# Designing a minibinder against UPF0122 protein HXK80_08675

The target is UPF0122 protein HXK80_08675 from a Lachnospiraceae bacterium.

Target sequence: MDGIIDLGRLYDFYGELLTVHQRQIYEAAVYEDLSLNEIAKENGITKQGVHDLIRRCTRTMEAYEEKLHMIERFQRLQALCEETSTLCQDASLSREELAAGTEEKLQLMLQAISQD

Starting binder sequence: SVRSQYISLGYKIIEIQEPLVDQADDDDDDDEIKKEIEAMRDKLDRFENSNFSISELQRTLEVFLQFQKKIIKKLR

Every structure and effect described here comes from a computed prediction of the interface, not from a measurement.

## Y6Q

Rank Y6Q against the starting design: which is predicted to bind the target more strongly?

Result: The starting design, by a wide margin. Y6, in the binder's first helix, rests against the target's F74, and with glutamine there the complex has no reliably predicted arrangement. Glutamine is polar and flexible, so it probably cannot replace the broad face that one aromatic ring offers another. We keep Y6.

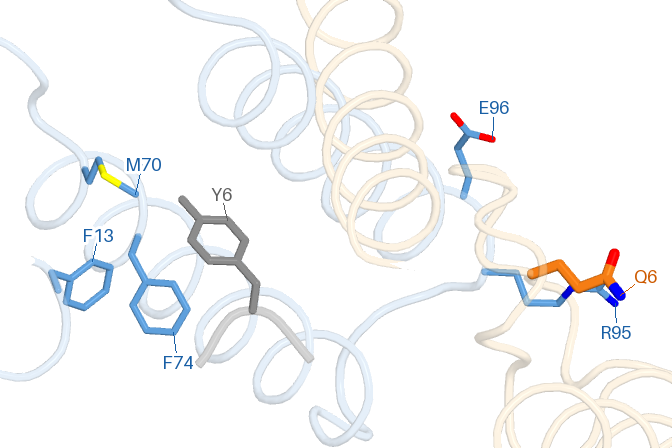
Y6Q is overlaid on the earlier design's pose near target F13, M70 and F74, with the old side chain gray, the new one orange and target residues blue. Here and below, any dashes link polar atoms that lie close in one sampled model; the text goes by what most predictions agree on, which may be fewer bonds.

## Q66N

How would you characterise the effect of Q66N on binding?

Result: Neutral, with predicted binding essentially unaltered. Q66, in the binder's third helix, lies against target L110, which the shorter asparagine only grazes. Elsewhere, binder Q58 gains a hydrogen bond to target Q115. Either the changes offset each other or neither matters much. The starting design remains the running best.

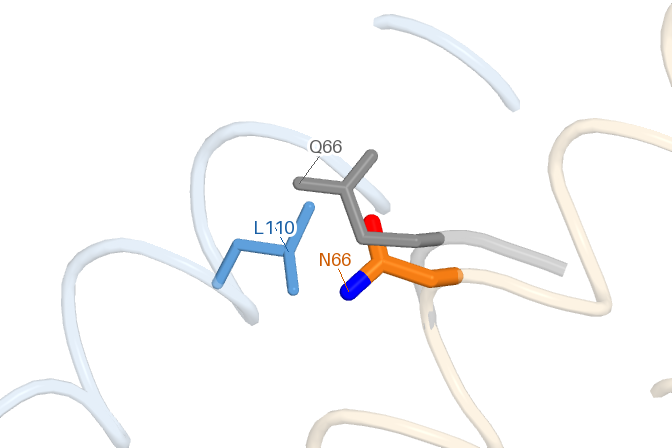
Q66N is shown beside target L110.

## V2A

Is the V2A variant a stronger or weaker binder than the running best?

Result: Far weaker, by prediction. At the start of the first helix, binder V2 touches target F13 and makes a backbone-to-backbone hydrogen bond with target D12. With alanine, the binder can no longer be placed with confidence. Alanine has the same backbone groups, so the likely cause is the loss of valine's two methyl groups, which may seat this end of the helix on F13. V2 stays.

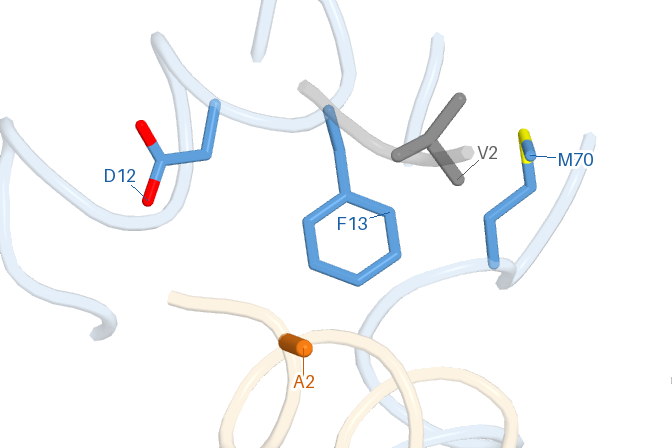
V2A is overlaid on the earlier design's pose, with target D12, F13 and M70.

## I72Y

Which should bind more strongly, I72Y or the running best?

Result: The running best, with a large predicted advantage. In the third helix, binder I72 fits against target A99, T102 and E103, whereas tyrosine keeps only E103. Binder R76 also loses its salt bridge to target E96 and its contact with A99. The ring seems too bulky for this spot, disturbing the end of the binder as well. We retain I72.

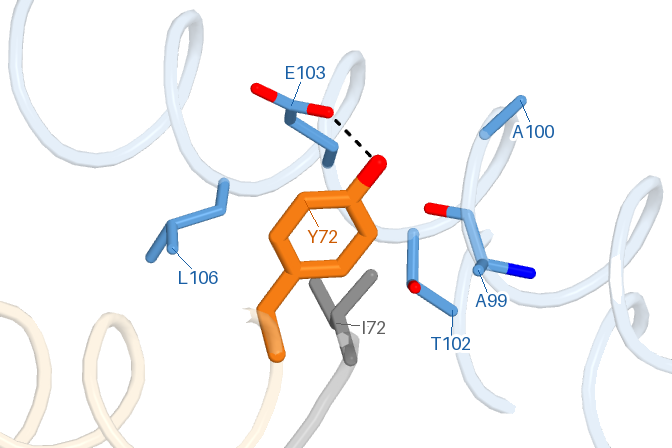
I72Y is shown among target A99, A100, T102, E103 and L106.

## K69V

What does K69V do to binding?

Result: It is unfavourable, and predicted binding suffers. Binder K69, in the third helix, leans on target L106, and valine touches both L106 and Q107. Binder K73 and R76 gain contacts with target E103 and A100, respectively. However, binder L20 parts from target C88, L65 from L106, and I72 from T102. Valine branches close to the backbone and may shift the helix, trading useful packing for poorer contacts. The substitution is dropped.

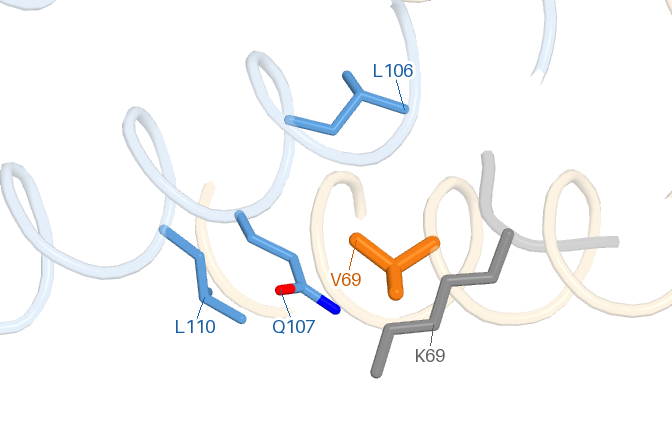
K69V is shown with target L106, Q107 and L110.

## P19S

Does P19S make a stronger or weaker binder than the running best?

Result: Stronger, according to the prediction. Proline and serine both sit against target C88 from the binder's first helix, so the contacts do not explain the gain. One possibility is that serine relaxes the helix by restoring the backbone NH that proline lacks. P19S is carried forward as the running best.

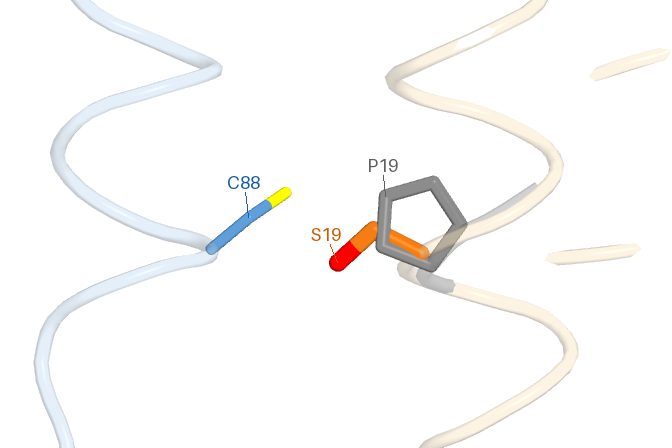
P19S is shown next to target C88.

## D31N

Rank D31N against the running best: which holds the target more tightly?

Result: Neither; they look equivalent in the prediction. Position 31, in the binder's second helix, makes no lasting contact with the target as either residue. A salt bridge from binder D25 to target R95, also seen in the starting design, reappears without evident benefit. D31 stays.

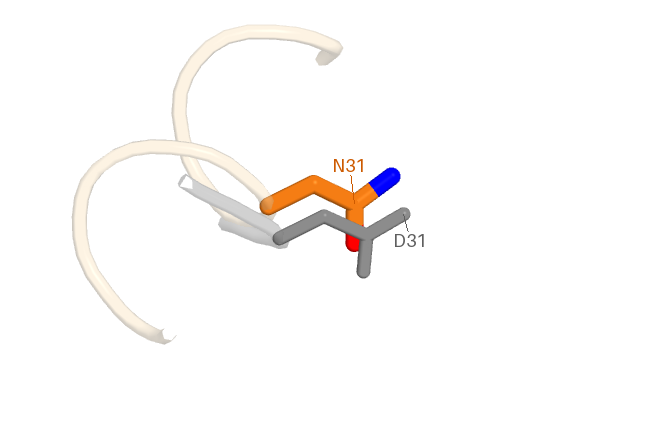
D31N is shown with no target residue close enough to draw.

## L65I

How would you describe the effect of L65I?

Result: Neutral, as modelled binding hardly moves. From the binder's third helix, leucine and isoleucine both nestle among target L106, M109, L110 and I113. This hydrophobic patch apparently accepts either branching pattern when size and greasiness are preserved. The running best keeps L65.

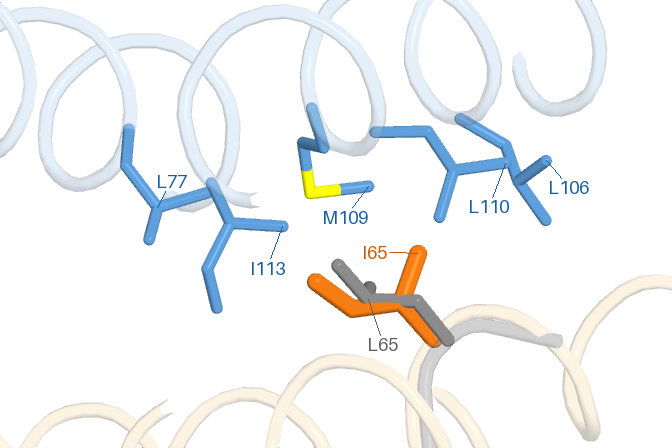
L65I is shown among target L77, L106, M109, L110 and I113.

## Q66M

Is Q66M stronger or weaker than the running best?

Result: Neither; its predicted binding is about on par. Methionine might seem a natural partner for target L110, yet it only brushes the residue that binder Q66 lay against. A salt bridge between binder K12 and target E82 also disappears. Together with Q66N, this suggests that position 66 contributes little. Q66 remains.

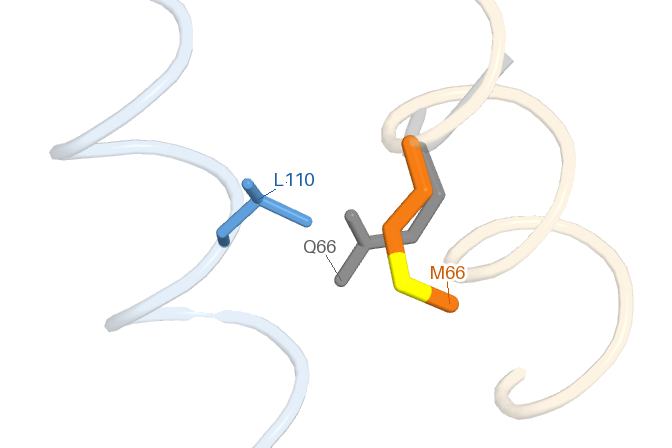
Q66M is shown beside target L110.

## A24I

Between A24I and the running best, which binds more strongly?

Result: The prediction does not separate them. A24, in the loop after the binder's first helix, hydrogen-bonds through its backbone to target R95. Isoleucine loses that bond and makes only glancing contact, so the bond looks dispensable and the added bulk finds little to cover. A24I is not adopted.

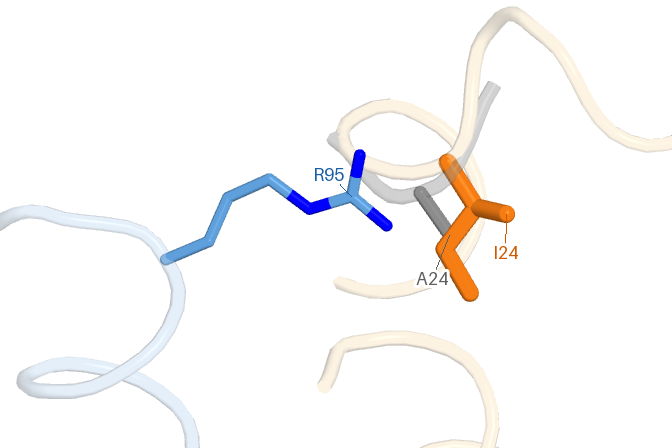
A24I is shown near target R95.

## Q23V

What is the effect of Q23V on binding?

Result: Neutral, with much the same computed binding. Late in the first helix, binder Q23 hydrogen-bonds to the backbone of target C88 and touches L98. Valine cannot make that side-chain bond, but it keeps the L98 contact and gains a backbone hydrogen bond to target R95. The exchange may be roughly even, and Q23 stays.

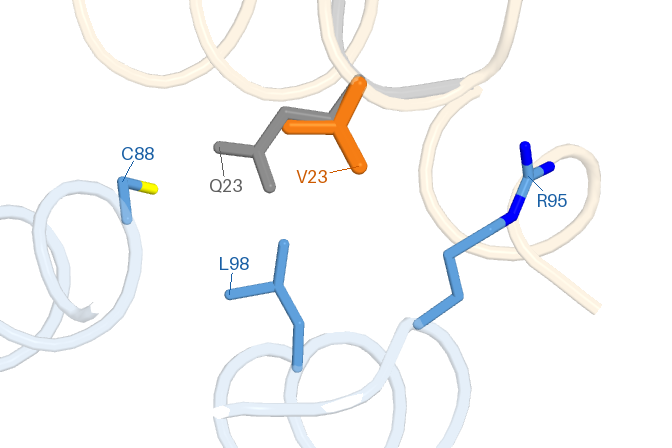
Q23V is shown with target C88, R95 and L98.

## K69S

Would you expect K69S to bind more or less strongly than the running best?

Result: Neither; it is predicted to be about level. Serine only skims target E103 and L106, and binder Q66 comes away from target L110. Lysine's contact with L106 therefore seems unnecessary. Although K69V was made before P19S, the comparison suggests that its penalty comes from adding valine more than from removing lysine. We keep K69.

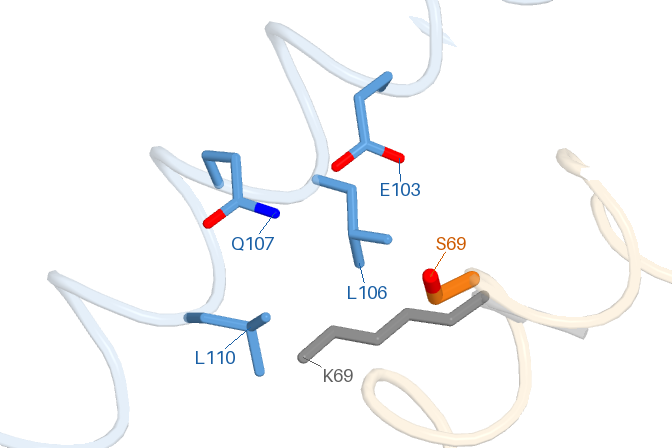
K69S is shown with target E103, L106, Q107 and L110.

## S19F

Rank S19F against the running best: which is the stronger binder?

Result: They appear equivalent in predicted strength. Phenylalanine meets target C88, as serine does. Binder K12 gains contact with target C81, and binder D25 pairs with target R95. Meanwhile, binder Q5 loses its hydrogen bond to target D12, and binder Q23 lets go of target C88 and L98. That such different side chains fare alike supports the idea that P19S helps by removing proline. S19 is retained.

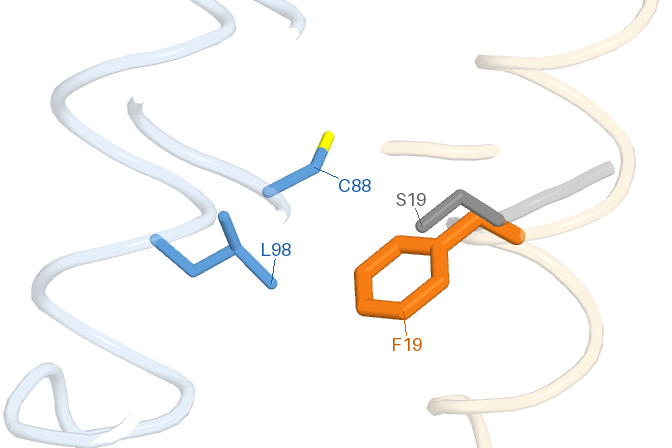
S19F is shown beside target C88 and L98.

## Q5R

How would you characterise the effect of Q5R?

Result: Favourable, as predicted binding improves. In the first helix, binder Q5 hydrogen-bonds to target R9 and D12 and touches F74. Arginine forms a salt bridge with D12 and lies against both F13 and F74. It plausibly suits this site because its charged tip meets an acid while its long stem covers aromatic surface.

Elsewhere, binder Y6 gains contact with target L77 and binder D25 pairs with target R95, while the salt bridge from binder K12 to target E82 is lost. Q5R+P19S becomes the running best.

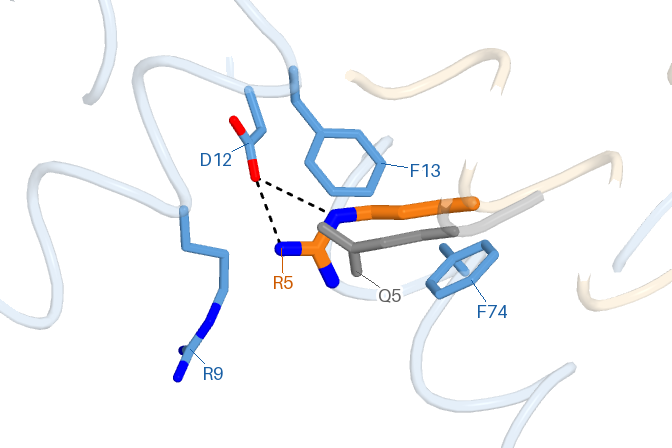
Q5R is shown among target R9, D12, F13 and F74.

## D31N on Q5R+P19S

With R5 now in the binder, is the D31N variant stronger or weaker than the running best?

Result: Neither; predicted binding is comparable. Once again, neither aspartate nor asparagine at this second-helix position steadily engages the target. Agreement across both backgrounds suggests that this charge matters little to the interface. D31N is left out.

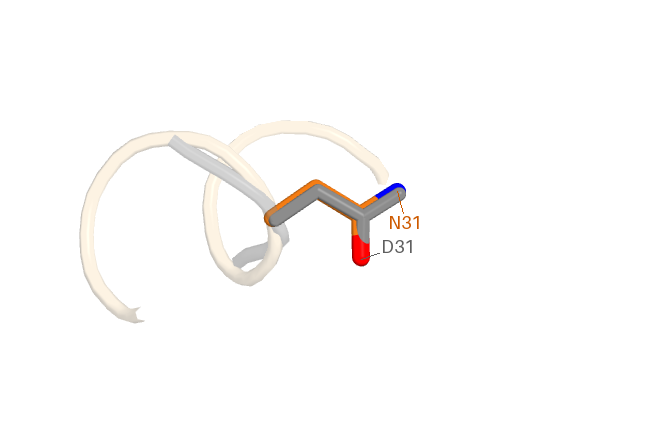
D31N is shown in close-up, with no target residue near enough to appear.

## E62Q

Which binds the target more strongly, E62Q or the running best?

Result: Neither has a clear predicted edge. Binder E62, in the third helix, rests on target I113, and glutamine does the same. The two have nearly the same shape, and a contact with isoleucine presumably has little use for the charge. E62 stays.

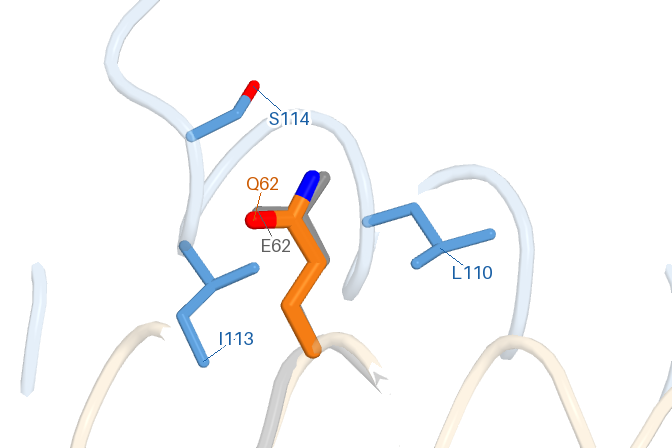
E62Q is shown with target L110, I113 and S114.

## D45E

How does D45E affect binding?

Result: Expected binding is about unchanged. Position 45 lies in the binder's second helix and has no persistent target contact, even with the longer acid. Binder R5 comes close to the like charge of target R9 in this model, at no apparent cost. The running best keeps D45.

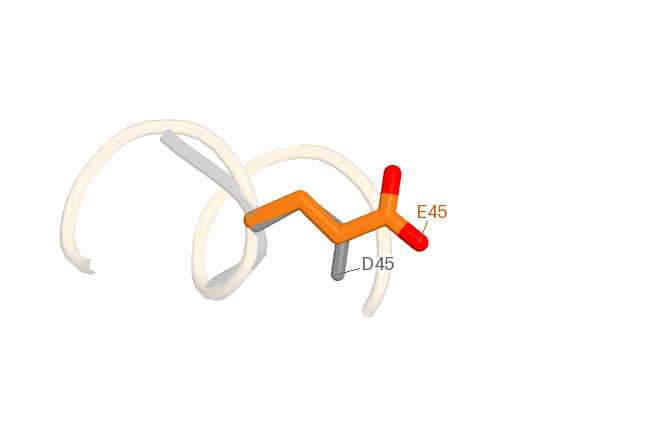
D45E is shown with no target residue within drawing range.

## R76N

Is R76N a stronger or weaker binder than the running best?

Result: Neither; the two are modelled as roughly equal. R76, the binder's last residue, touches target A99 and forms a salt bridge with E103. Asparagine scarcely reaches target R95, E96 and A99, and binder R5 again approaches target R9. A salt bridge at a chain end may be worth little because of mobility and competition from water. R76 remains.

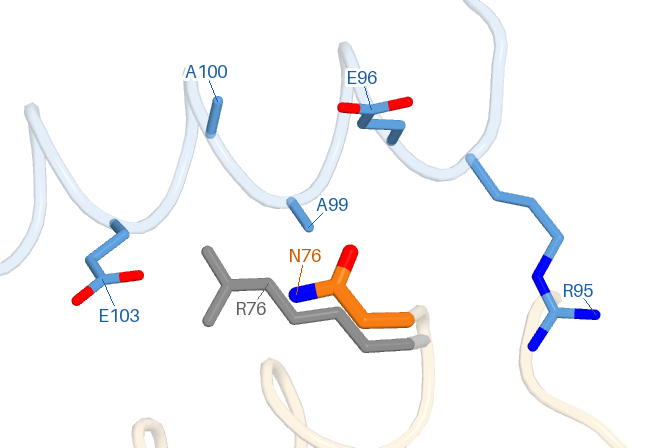
R76N is shown near target R95, E96, A99 and E103.

## D25E

Rank D25E against the running best: which binds more strongly?

Result: Neither; the predictions put them level. In the binder's loop, D25 forms a salt bridge with target R95, whereas glutamate finds no stable partner on the target. The backbone of binder A24 bonds to R95 instead, perhaps compensating, and binder R5 sits near target R9. D25E is not carried forward.

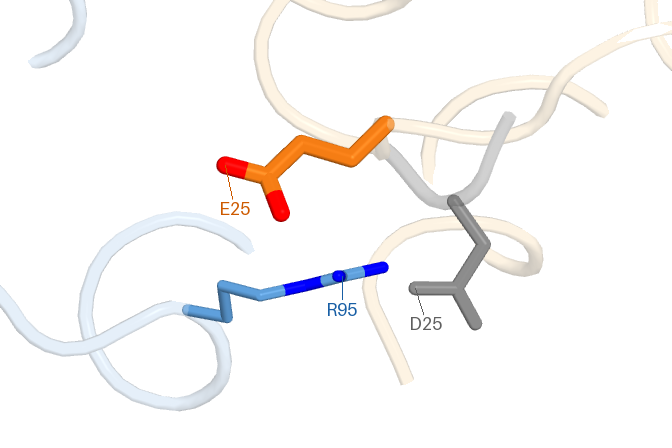
D25E is shown beside target R95.

## The final design and what the target wants

The best design overall is Q5R+P19S. It is predicted to bind more strongly than the starting design, and its interface is modelled with confidence.

Final binder sequence: SVRSRYISLGYKIIEIQESLVDQADDDDDDDEIKKEIEAMRDKLDRFENSNFSISELQRTLEVFLQFQKKIIKKLR

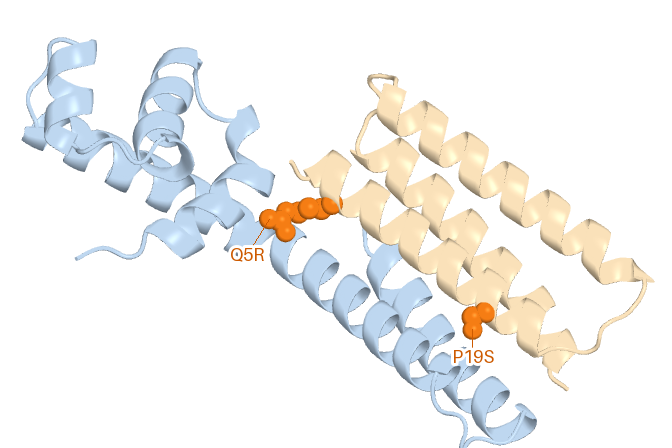
The whole final complex is shown with the target pale blue, the binder pale orange and the side chains changed by Q5R+P19S as orange spheres.

The predictions favor a binder that lays its first and third helices on the target's largely hydrophobic helical surface. In the first helix, they favor valine at position 2 against target F13, and an aromatic ring at position 6 against target F74 and L77. Arginine at position 5 joins this cluster while pairing with target D12. Binder L9, I16 and L20 extend the packing and binder R3 pairs with target E16, though no variant tests these positions. At position 19, serine and phenylalanine serve about equally.

In the third helix, the predictions favor leucine or isoleucine at position 65 for the patch around target L106 and I113, and isoleucine at position 72 against target A99 and T102. Binder positions 23, 24, 25, 62, 66 and 76 tolerate the substitutions tried, even when a hydrogen bond or salt bridge is lost, as do positions 31 and 45 away from the interface.

The predictions argue most strongly against shrinking binder V2 to alanine, replacing the ring of Y6 with glutamine, or enlarging I72 to tyrosine. They also disfavor valine at position 69 and proline at position 19, probably because a side chain has to suit its own helix as well as the surface it touches.